A methionine on a loop near the end of the phage XkdN-like protein from Paenibacillaceae makes a distinctive handhold: two helices of our 82-residue minibinder close around it. Beside it, the target's helices form a largely hydrophobic surface that receives the binder's third helix.

Target: MANDVKVKRIPIVLDKERHLVFDLNAFCELEEKFGSTSAAFEVLQDGSMKGIRTMLWAGLVHEDESLTEKEVGKLVSFSNIQVLADKITEAMSEGMPEAKN

Starting binder: SKKLQKIADRFFDKVDDHLDAVEDEKDKEKKKVRKFLKKTLKKSKKLVKELDDADTETYIQLLIQKVGLAIMMVMMIFYLFS

The predicted pose of the binder on its target:
């Protein structure tokens, strides 16, 4: 159900403390940009900088609907990306649903 | 660093477990996404190995890619188990 498609809120510090949430709404934003969920995954799996910016934006827009992708690009910098990468990777690992036997 | 490698290995092990859990997926769209997840995992594992030898500029670029691929893999898993 919708609650099963959710990584917990990930606190990150950009210009201020913000929270990344990858839930059904984040999926909807990506679908709108790319036409379908699988199309989004196909385009984004290459790890392009624009694609990463779009994914981060999709996870941030829930608490700041005026936020644009270009603004996200200004908030994520080479100086903060290492701390962000560590925090996001650990949270994504812990937020993964349990694999079924 | 060793801490980063340990976090990455744990993450990759979990993704492998999820790939095994959906091995017999019959839905056409989910089969496609499972293939993308498998490819993304291979790319991410290679990228983490490249981090060990990267210079400063390359290291930062690889970290950004690592973040994006990790987010993508977890979103693919959520889709597959929906």
């Amino acid at each position: 159900m919708a609650n099963d498609v959710k990584v917990k809120r990930i606190p990150i510090v950009l210009d201020k403390e913000r929270h990344l949430v990858f839930d059904l709404n984040a999926f909807c934003e990506l679908e709108e940009k790319f036409g379908s969920t699988s199309a989004a995954f196909e385009v984004l799996q290459d790890g392009s900088m624009k694609g990463i910016r779009t994914m981060l934006w999709a996870g941030l827009v829930h608490e700041d609907e005026s936020l644009t992708e270009k603004e996200v690009g200004k908030l994520v910098s080479f100086s903060n990306i290492q701390v962000l990468a560590d925090k996001i990777t650990e949270a994504m690992s812990e937020g993964m649903p349990e694999a079924k036997n | 660093s060793k801490k980063l490698q340990k976090i990455a290995d744990r993450f990759f092990d979990k993704v492998d477990d999820h790939l095994d859990a959906v091995e017999d997926e019959k839905d056409k769209e989910k089969k496609k996404v499972r293939k993308f997840l498998k490819k993304t995992l291979k790319k991410s594992k290679k990228l983490v190995k490249e981090l060990d030898d990267a210079d400063t500029e390359t290291y930062i670029q690889l970290l950004i890619q690592k973040v994006g691929l990790a987010i993508m893999m977890v979103m693919m898993i959520f889709y597959l188990f929906s």

Every verdict on binding here comes from a prediction, and the structures too are computed rather than measured. Each step mutates the working design, meaning the best binder so far.

Problem: What does p.Ile7Ser + p.Arg10Lys do in helix 1?

Solution: The pair is predicted to stabilize the complex and is carried forward. Ile7 rests against target Glu90 and Arg10 grazes target Ser93, while neither replacement holds a steady contact. Binder Lys14 gains a hydrogen bond to target Ser93, which may help, but neither mutation can be credited alone.

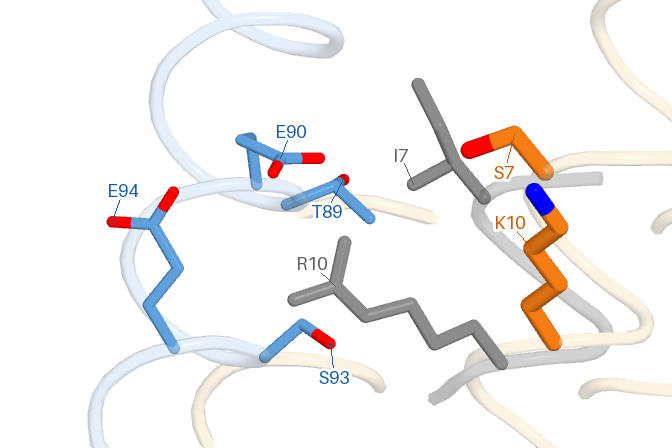
The mutations p.Ile7Ser + p.Arg10Lys, old side chains gray and new ones orange, beside target Glu90, Ser93 and Glu94 in blue. The close-ups each come from a single predicted structure, whose polar contacts are dashed; the text counts only contacts that most of the models share.

Problem: How does p.Ile71Ala fare in the middle of helix 3?

Solution: The modelled interaction gets much stronger, and Ala71 joins the working design. Isoleucine touches target Phe22, Met55, Ile88 and Met92; alanine touches Leu44 and Met92. The smaller side chain probably lets the helix settle, as binder Val67 now reaches target Met55 and binder Gln65 hydrogen-bonds to the target's backbone.

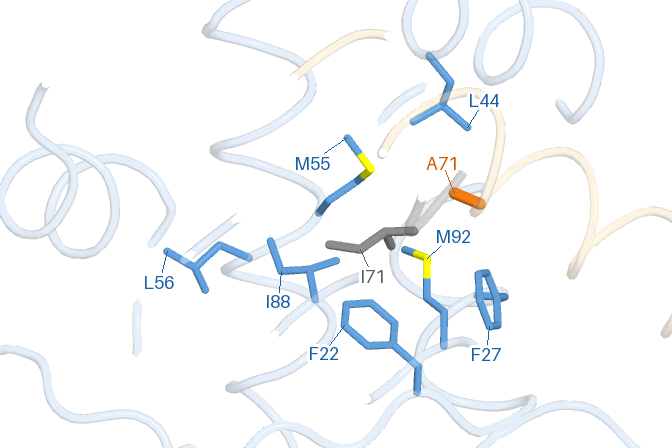
The mutation p.Ile71Ala among target Phe22, Leu44, Met55, Ile88 and Met92.

Problem: What follows from p.Gln65Leu, also in helix 3?

Solution: It is predicted to destabilize the complex severely, so Gln65 stays. Leucine lies against target Gln45 and Gly47 but cannot make glutamine's hydrogen bond to the Gln45 backbone. This stretch may prefer a long polar neighbour.

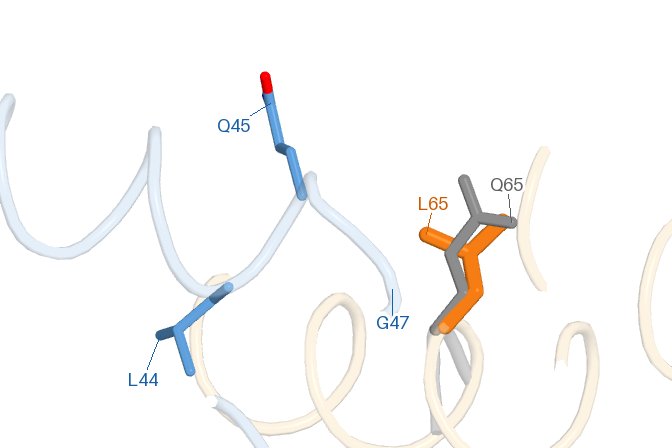
The mutation p.Gln65Leu beside target Leu44, Gln45 and Gly47.

Problem: What about p.Lys66Phe, next door?

Solution: The modelled interaction gets far weaker, and the variant is dropped. Lysine only brushes target Asp86 and Thr89. The ring settles on Thr89, but the binder shifts, losing contacts with target Gln45, Gly47 and Gln82.

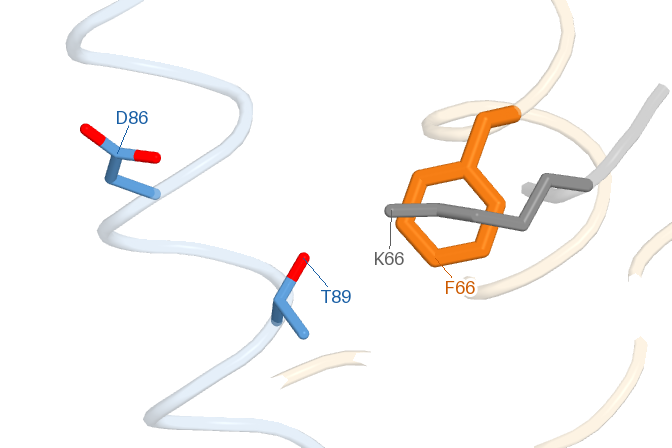
The mutation p.Lys66Phe facing target Asp86 and Thr89.

Problem: How does helix 3 take p.Leu63Ser + p.Ala71Phe?

Solution: A large destabilization is predicted, and neither is kept. Serine gives up leucine's packing against target Gln82 and Ala85. The new ring reaches target Phe27, Leu30 and Thr37, while neighbouring binder residues lose target Leu44 and Ile88. Crowding at 71 is plausible, though either mutation could be responsible.

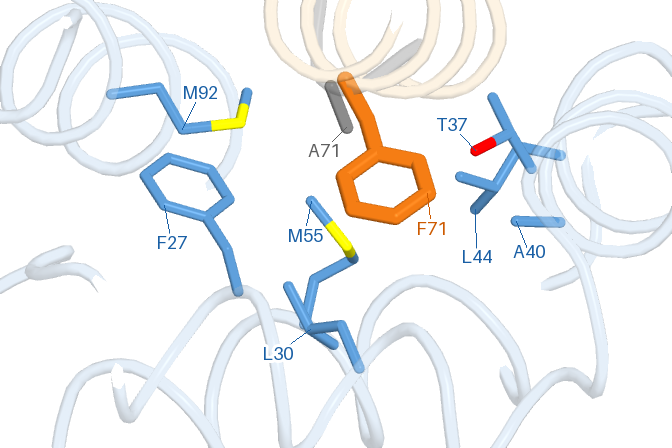
The mutation p.Ala71Phe among target Phe27, Leu30, Thr37 and Met55.

Problem: What happens with p.Phe11Leu in helix 1?

Solution: The modelled interaction is essentially unchanged, and Phe11 remains. Leucine keeps target Ser93 and Met96 and trades Met92 for Thr89, suggesting that another sizeable hydrophobic group can serve here.

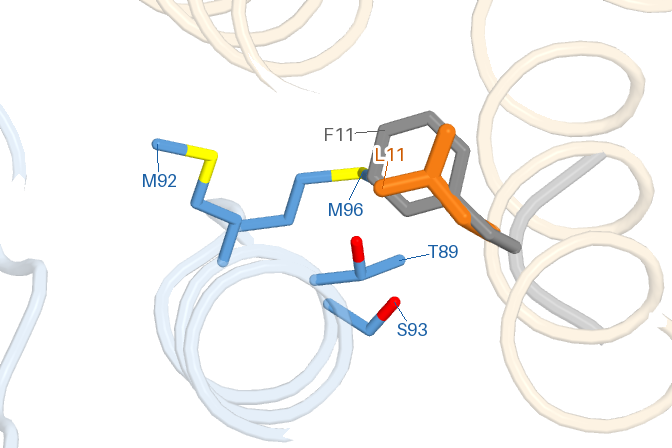
The mutation p.Phe11Leu near target Thr89, Met92, Ser93 and Met96.

Problem: What does p.Phe78Tyr do near the end of helix 3?

Solution: Predicted stability holds level, so Phe78 stays. Both rings lie against target Leu24, Phe27 and Pro97. Tyrosine adds hydrogen bonds to the target's backbone at Leu24 and Gly95, which may only repay the cost of taking its hydroxyl out of water.

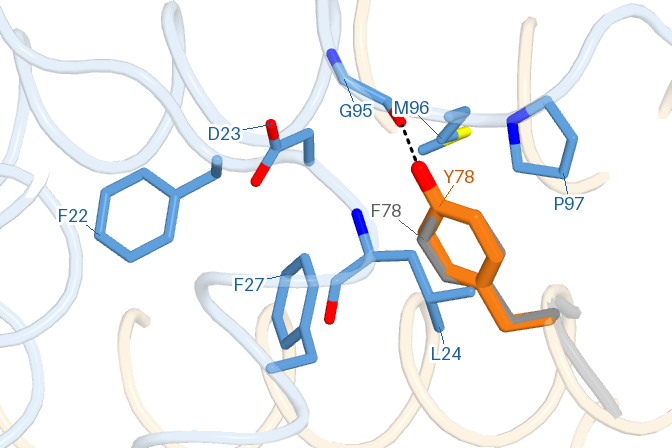
The mutation p.Phe78Tyr among target Leu24, Phe27, Gly95 and Pro97.

Problem: And p.Ala21Arg, back in helix 1?

Solution: Predicted stability falls sharply, so alanine stays. Ala21 skims target Ala99, whereas arginine lies against Ala99 and Lys100, and binder Phe81 loses its hold on Ala99. Placing a positive charge beside a lysine may add to the cost.

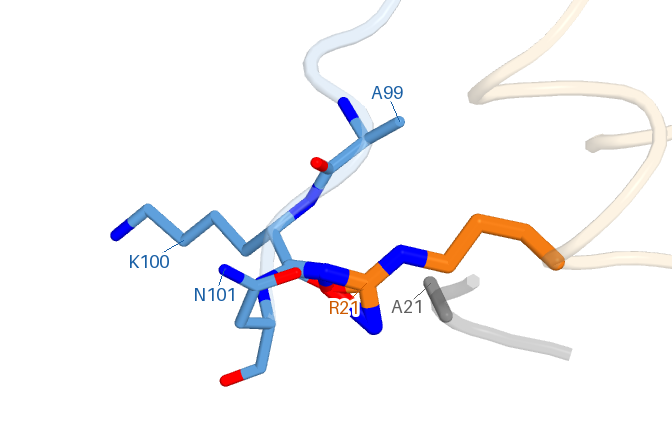
The mutation p.Ala21Arg beside target Ala99, Lys100 and Asn101.

Problem: How does p.Phe11Asn fare in the same helix?

Solution: The modelled interaction gets much weaker, and Phe11 is retained. The variant cannot be placed reliably on the target, so its contacts are unknown. Since leucine is tolerated, a small polar amide probably lacks the hydrophobic surface needed beside target Met92 and Met96.

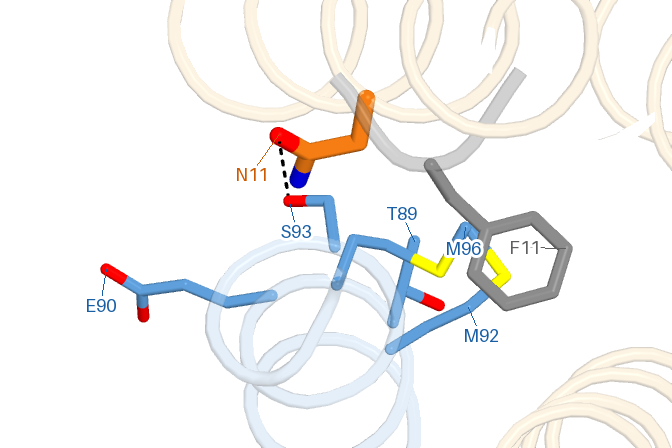
The mutation p.Phe11Asn with target Met92, Ser93 and Met96.

Problem: What comes of p.Leu63Met in helix 3?

Solution: It is predicted to destabilize the complex and is set aside. Leucine touches target Gln82 and Ala85, but methionine keeps only Ala85. A branched side chain may fit this spot better than a flexible, unbranched hydrophobic one.

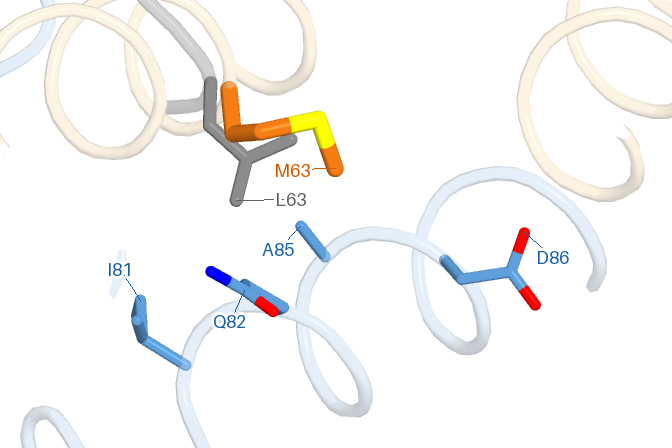
The mutation p.Leu63Met near target Ile81, Gln82 and Ala85.

Problem: What about p.Gln65Thr + p.Ile77Val, both in helix 3?

Solution: Together they greatly weaken the modelled interaction, and neither is kept. Threonine, shorter than glutamine, loses the hydrogen bond to the backbone of target Gln45. Valine keeps isoleucine's contacts with target Met96 and Pro97, although binder Val74 loses Met96. The two effects cannot be separated.

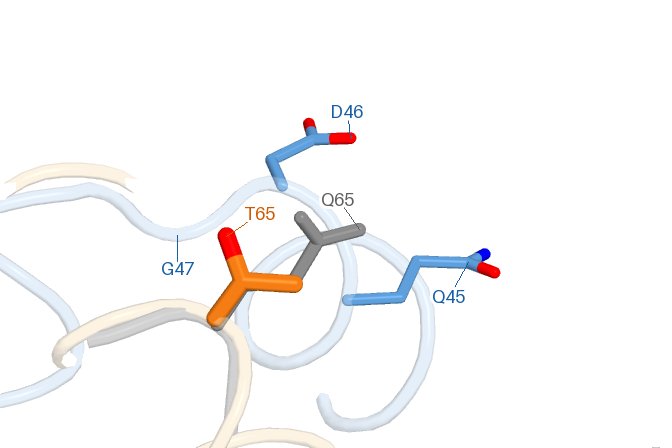
The mutation p.Gln65Thr beside target Gln45, Asp46 and Gly47.

Problem: How does that helix respond to p.Ile64Leu + p.Lys66Phe?

Solution: The complex is predicted to be far less stable, so the working design stands. Ile64 touches target Gly47, Ser48, Met49 and Ile52; leucine keeps only Met49 and adds Ile81. Phe66 again meets target Thr89 and the binder again shifts, so leucine need not be the cause.

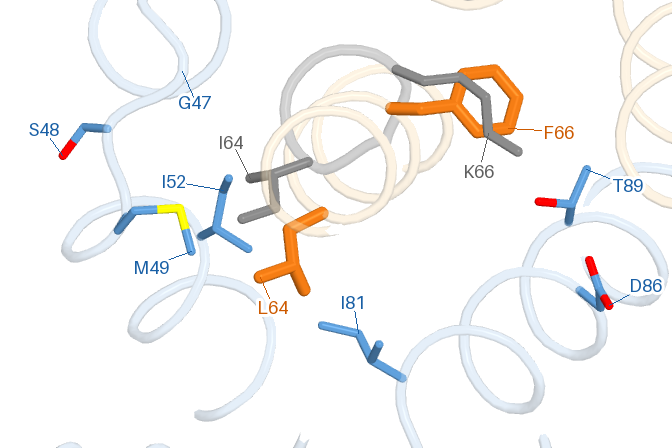
The mutations p.Ile64Leu + p.Lys66Phe with target Met49, Ile52, Ile81 and Thr89.

Problem: What does p.Ile64Asp do?

Solution: The modelled interaction stays about as strong, and Ile64 remains. Aspartate trades much of isoleucine's packing for hydrogen bonds to the backbone of target Met49, Gly51 and Ile52. Backbone amides at the start of a helix suit a carboxylate, which probably offsets the loss.

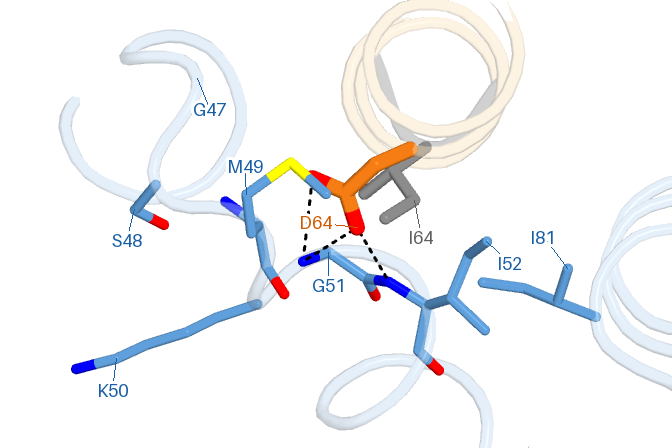
The mutation p.Ile64Asp beside target Met49, Gly51 and Ile52.

Problem: What follows from p.Thr56Glu + p.Lys66Phe in helix 3?

Solution: The pair is predicted to stabilize the complex, and both enter the working design. Phe66 rests on target Thr89, and helix 1 gains contacts: binder Leu4 meets target Ala85 and binder Ser7 hydrogen-bonds to target Asp86, though binder Gln65 loses its hydrogen bond. Since p.Lys66Phe alone fares badly, Glu56 makes the difference in this pairing. Neither residue at 56 steadily touches the target, so the contacts do not explain how.

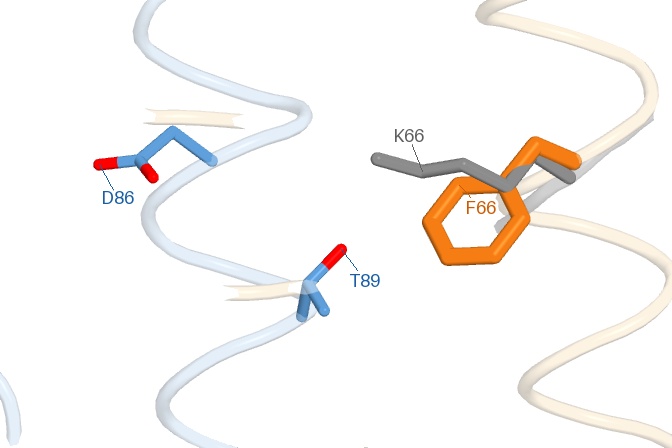
The mutation p.Lys66Phe next to target Asp86 and Thr89.

Problem: How does p.Met72Leu fare in the middle of helix 3?

Solution: The modelled interaction gets far weaker, so Met72 stays. Leucine keeps target Phe41, Leu44 and Gln45 and even adds Met55. However, binder Ser7 loses its hydrogen bond and binder Ile64 loses target Gly47 and Ser48, suggesting that branching here disturbs the wider fit.

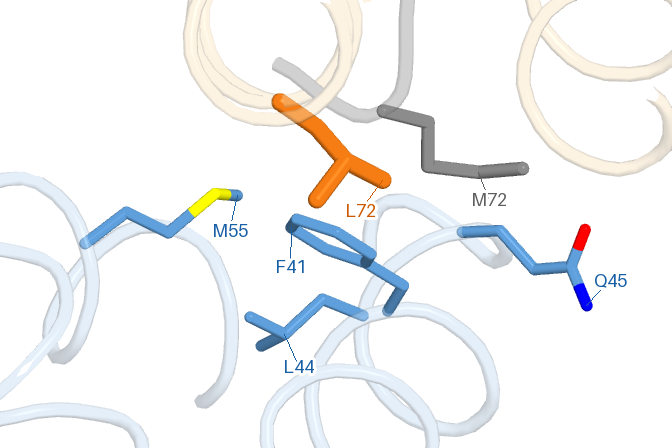
The mutation p.Met72Leu among target Phe41, Leu44, Gln45 and Met55.

Problem: And p.Met75Val, one turn along?

Solution: Valine is predicted to destabilize the complex greatly and is dropped. Met75 lies against target Phe27 and Phe41, while the variant has no dependable placement. A short, branched side chain probably cannot reach both rings.

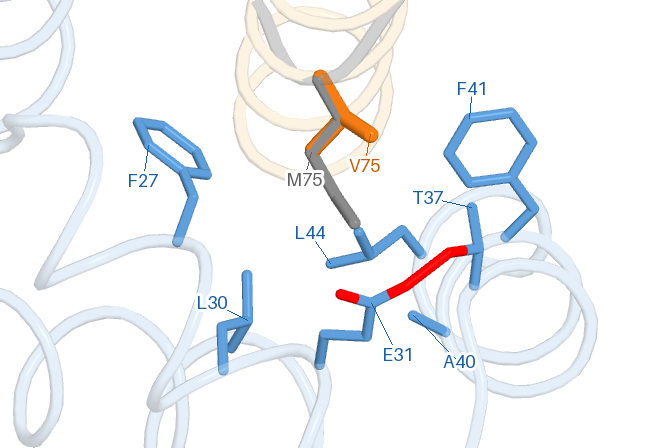
The mutation p.Met75Val, overlaid on the working design's pose, near target Phe27, Leu30 and Phe41.

Problem: What happens with p.Leu4Phe + p.Leu63Glu, in helices 1 and 3?

Solution: Predicted stability hardly moves, and the working design is unchanged. Phe4 touches target Ala85 and Asp86 just as leucine does. Glu63 gives up target Ile81 and Ala85 but hydrogen-bonds to Gln82, which may compensate, though the mutations could also offset each other.

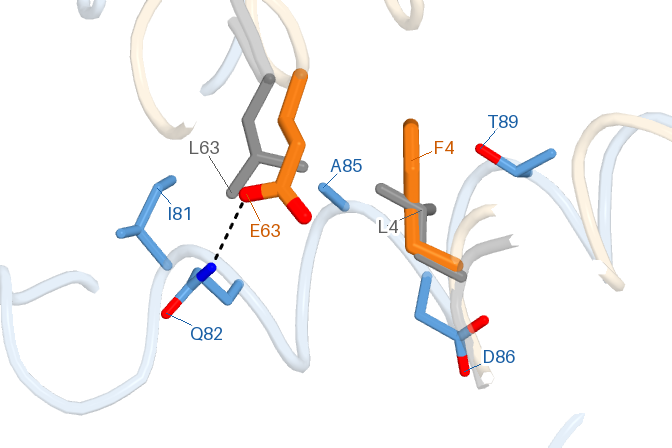
The mutations p.Leu4Phe + p.Leu63Glu near target Ile81, Gln82, Ala85 and Asp86.

The best design overall carries p.Ile7Ser + p.Arg10Lys + p.Thr56Glu + p.Lys66Phe + p.Ile71Ala. Its modelled interaction is much stronger than the starting binder's, and its interface is predicted with confidence.

Final binder: SKKLQKSADKFFDKVDDHLDAVEDEKDKEKKKVRKFLKKTLKKSKKLVKELDDADEETYIQLLIQFVGLAAMMVMMIFYLFS

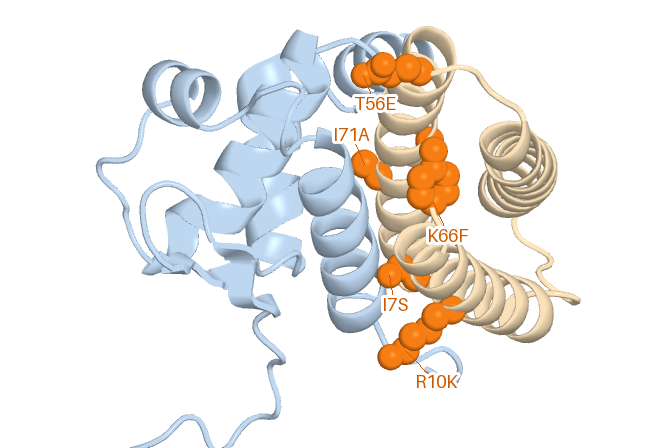
The whole final complex, target pale blue and binder pale orange, with side chains that differ from the start as orange spheres.

The predictions favor a hydrophobic helix 3 with carefully sized side chains: a small alanine at 71, flexible methionines at 72 and 75 against target Phe41, and an aromatic ring at 78 beside target Phe27 and Pro97. Position 64 accepts isoleucine or a hydrogen-bonding aspartate, 63 prefers leucine to methionine, and 65 does best with glutamine. Phe66 is favored only alongside Glu56. In helix 1, position 11 needs a sizeable hydrophobic group against target Met96, while Ser7 and Lys10 make polar contacts with target Asp86 and Glu94. The predictions argue against bulk at 71, shorter branched residues at 72 or 75, a small polar residue at 11 and arginine at 21.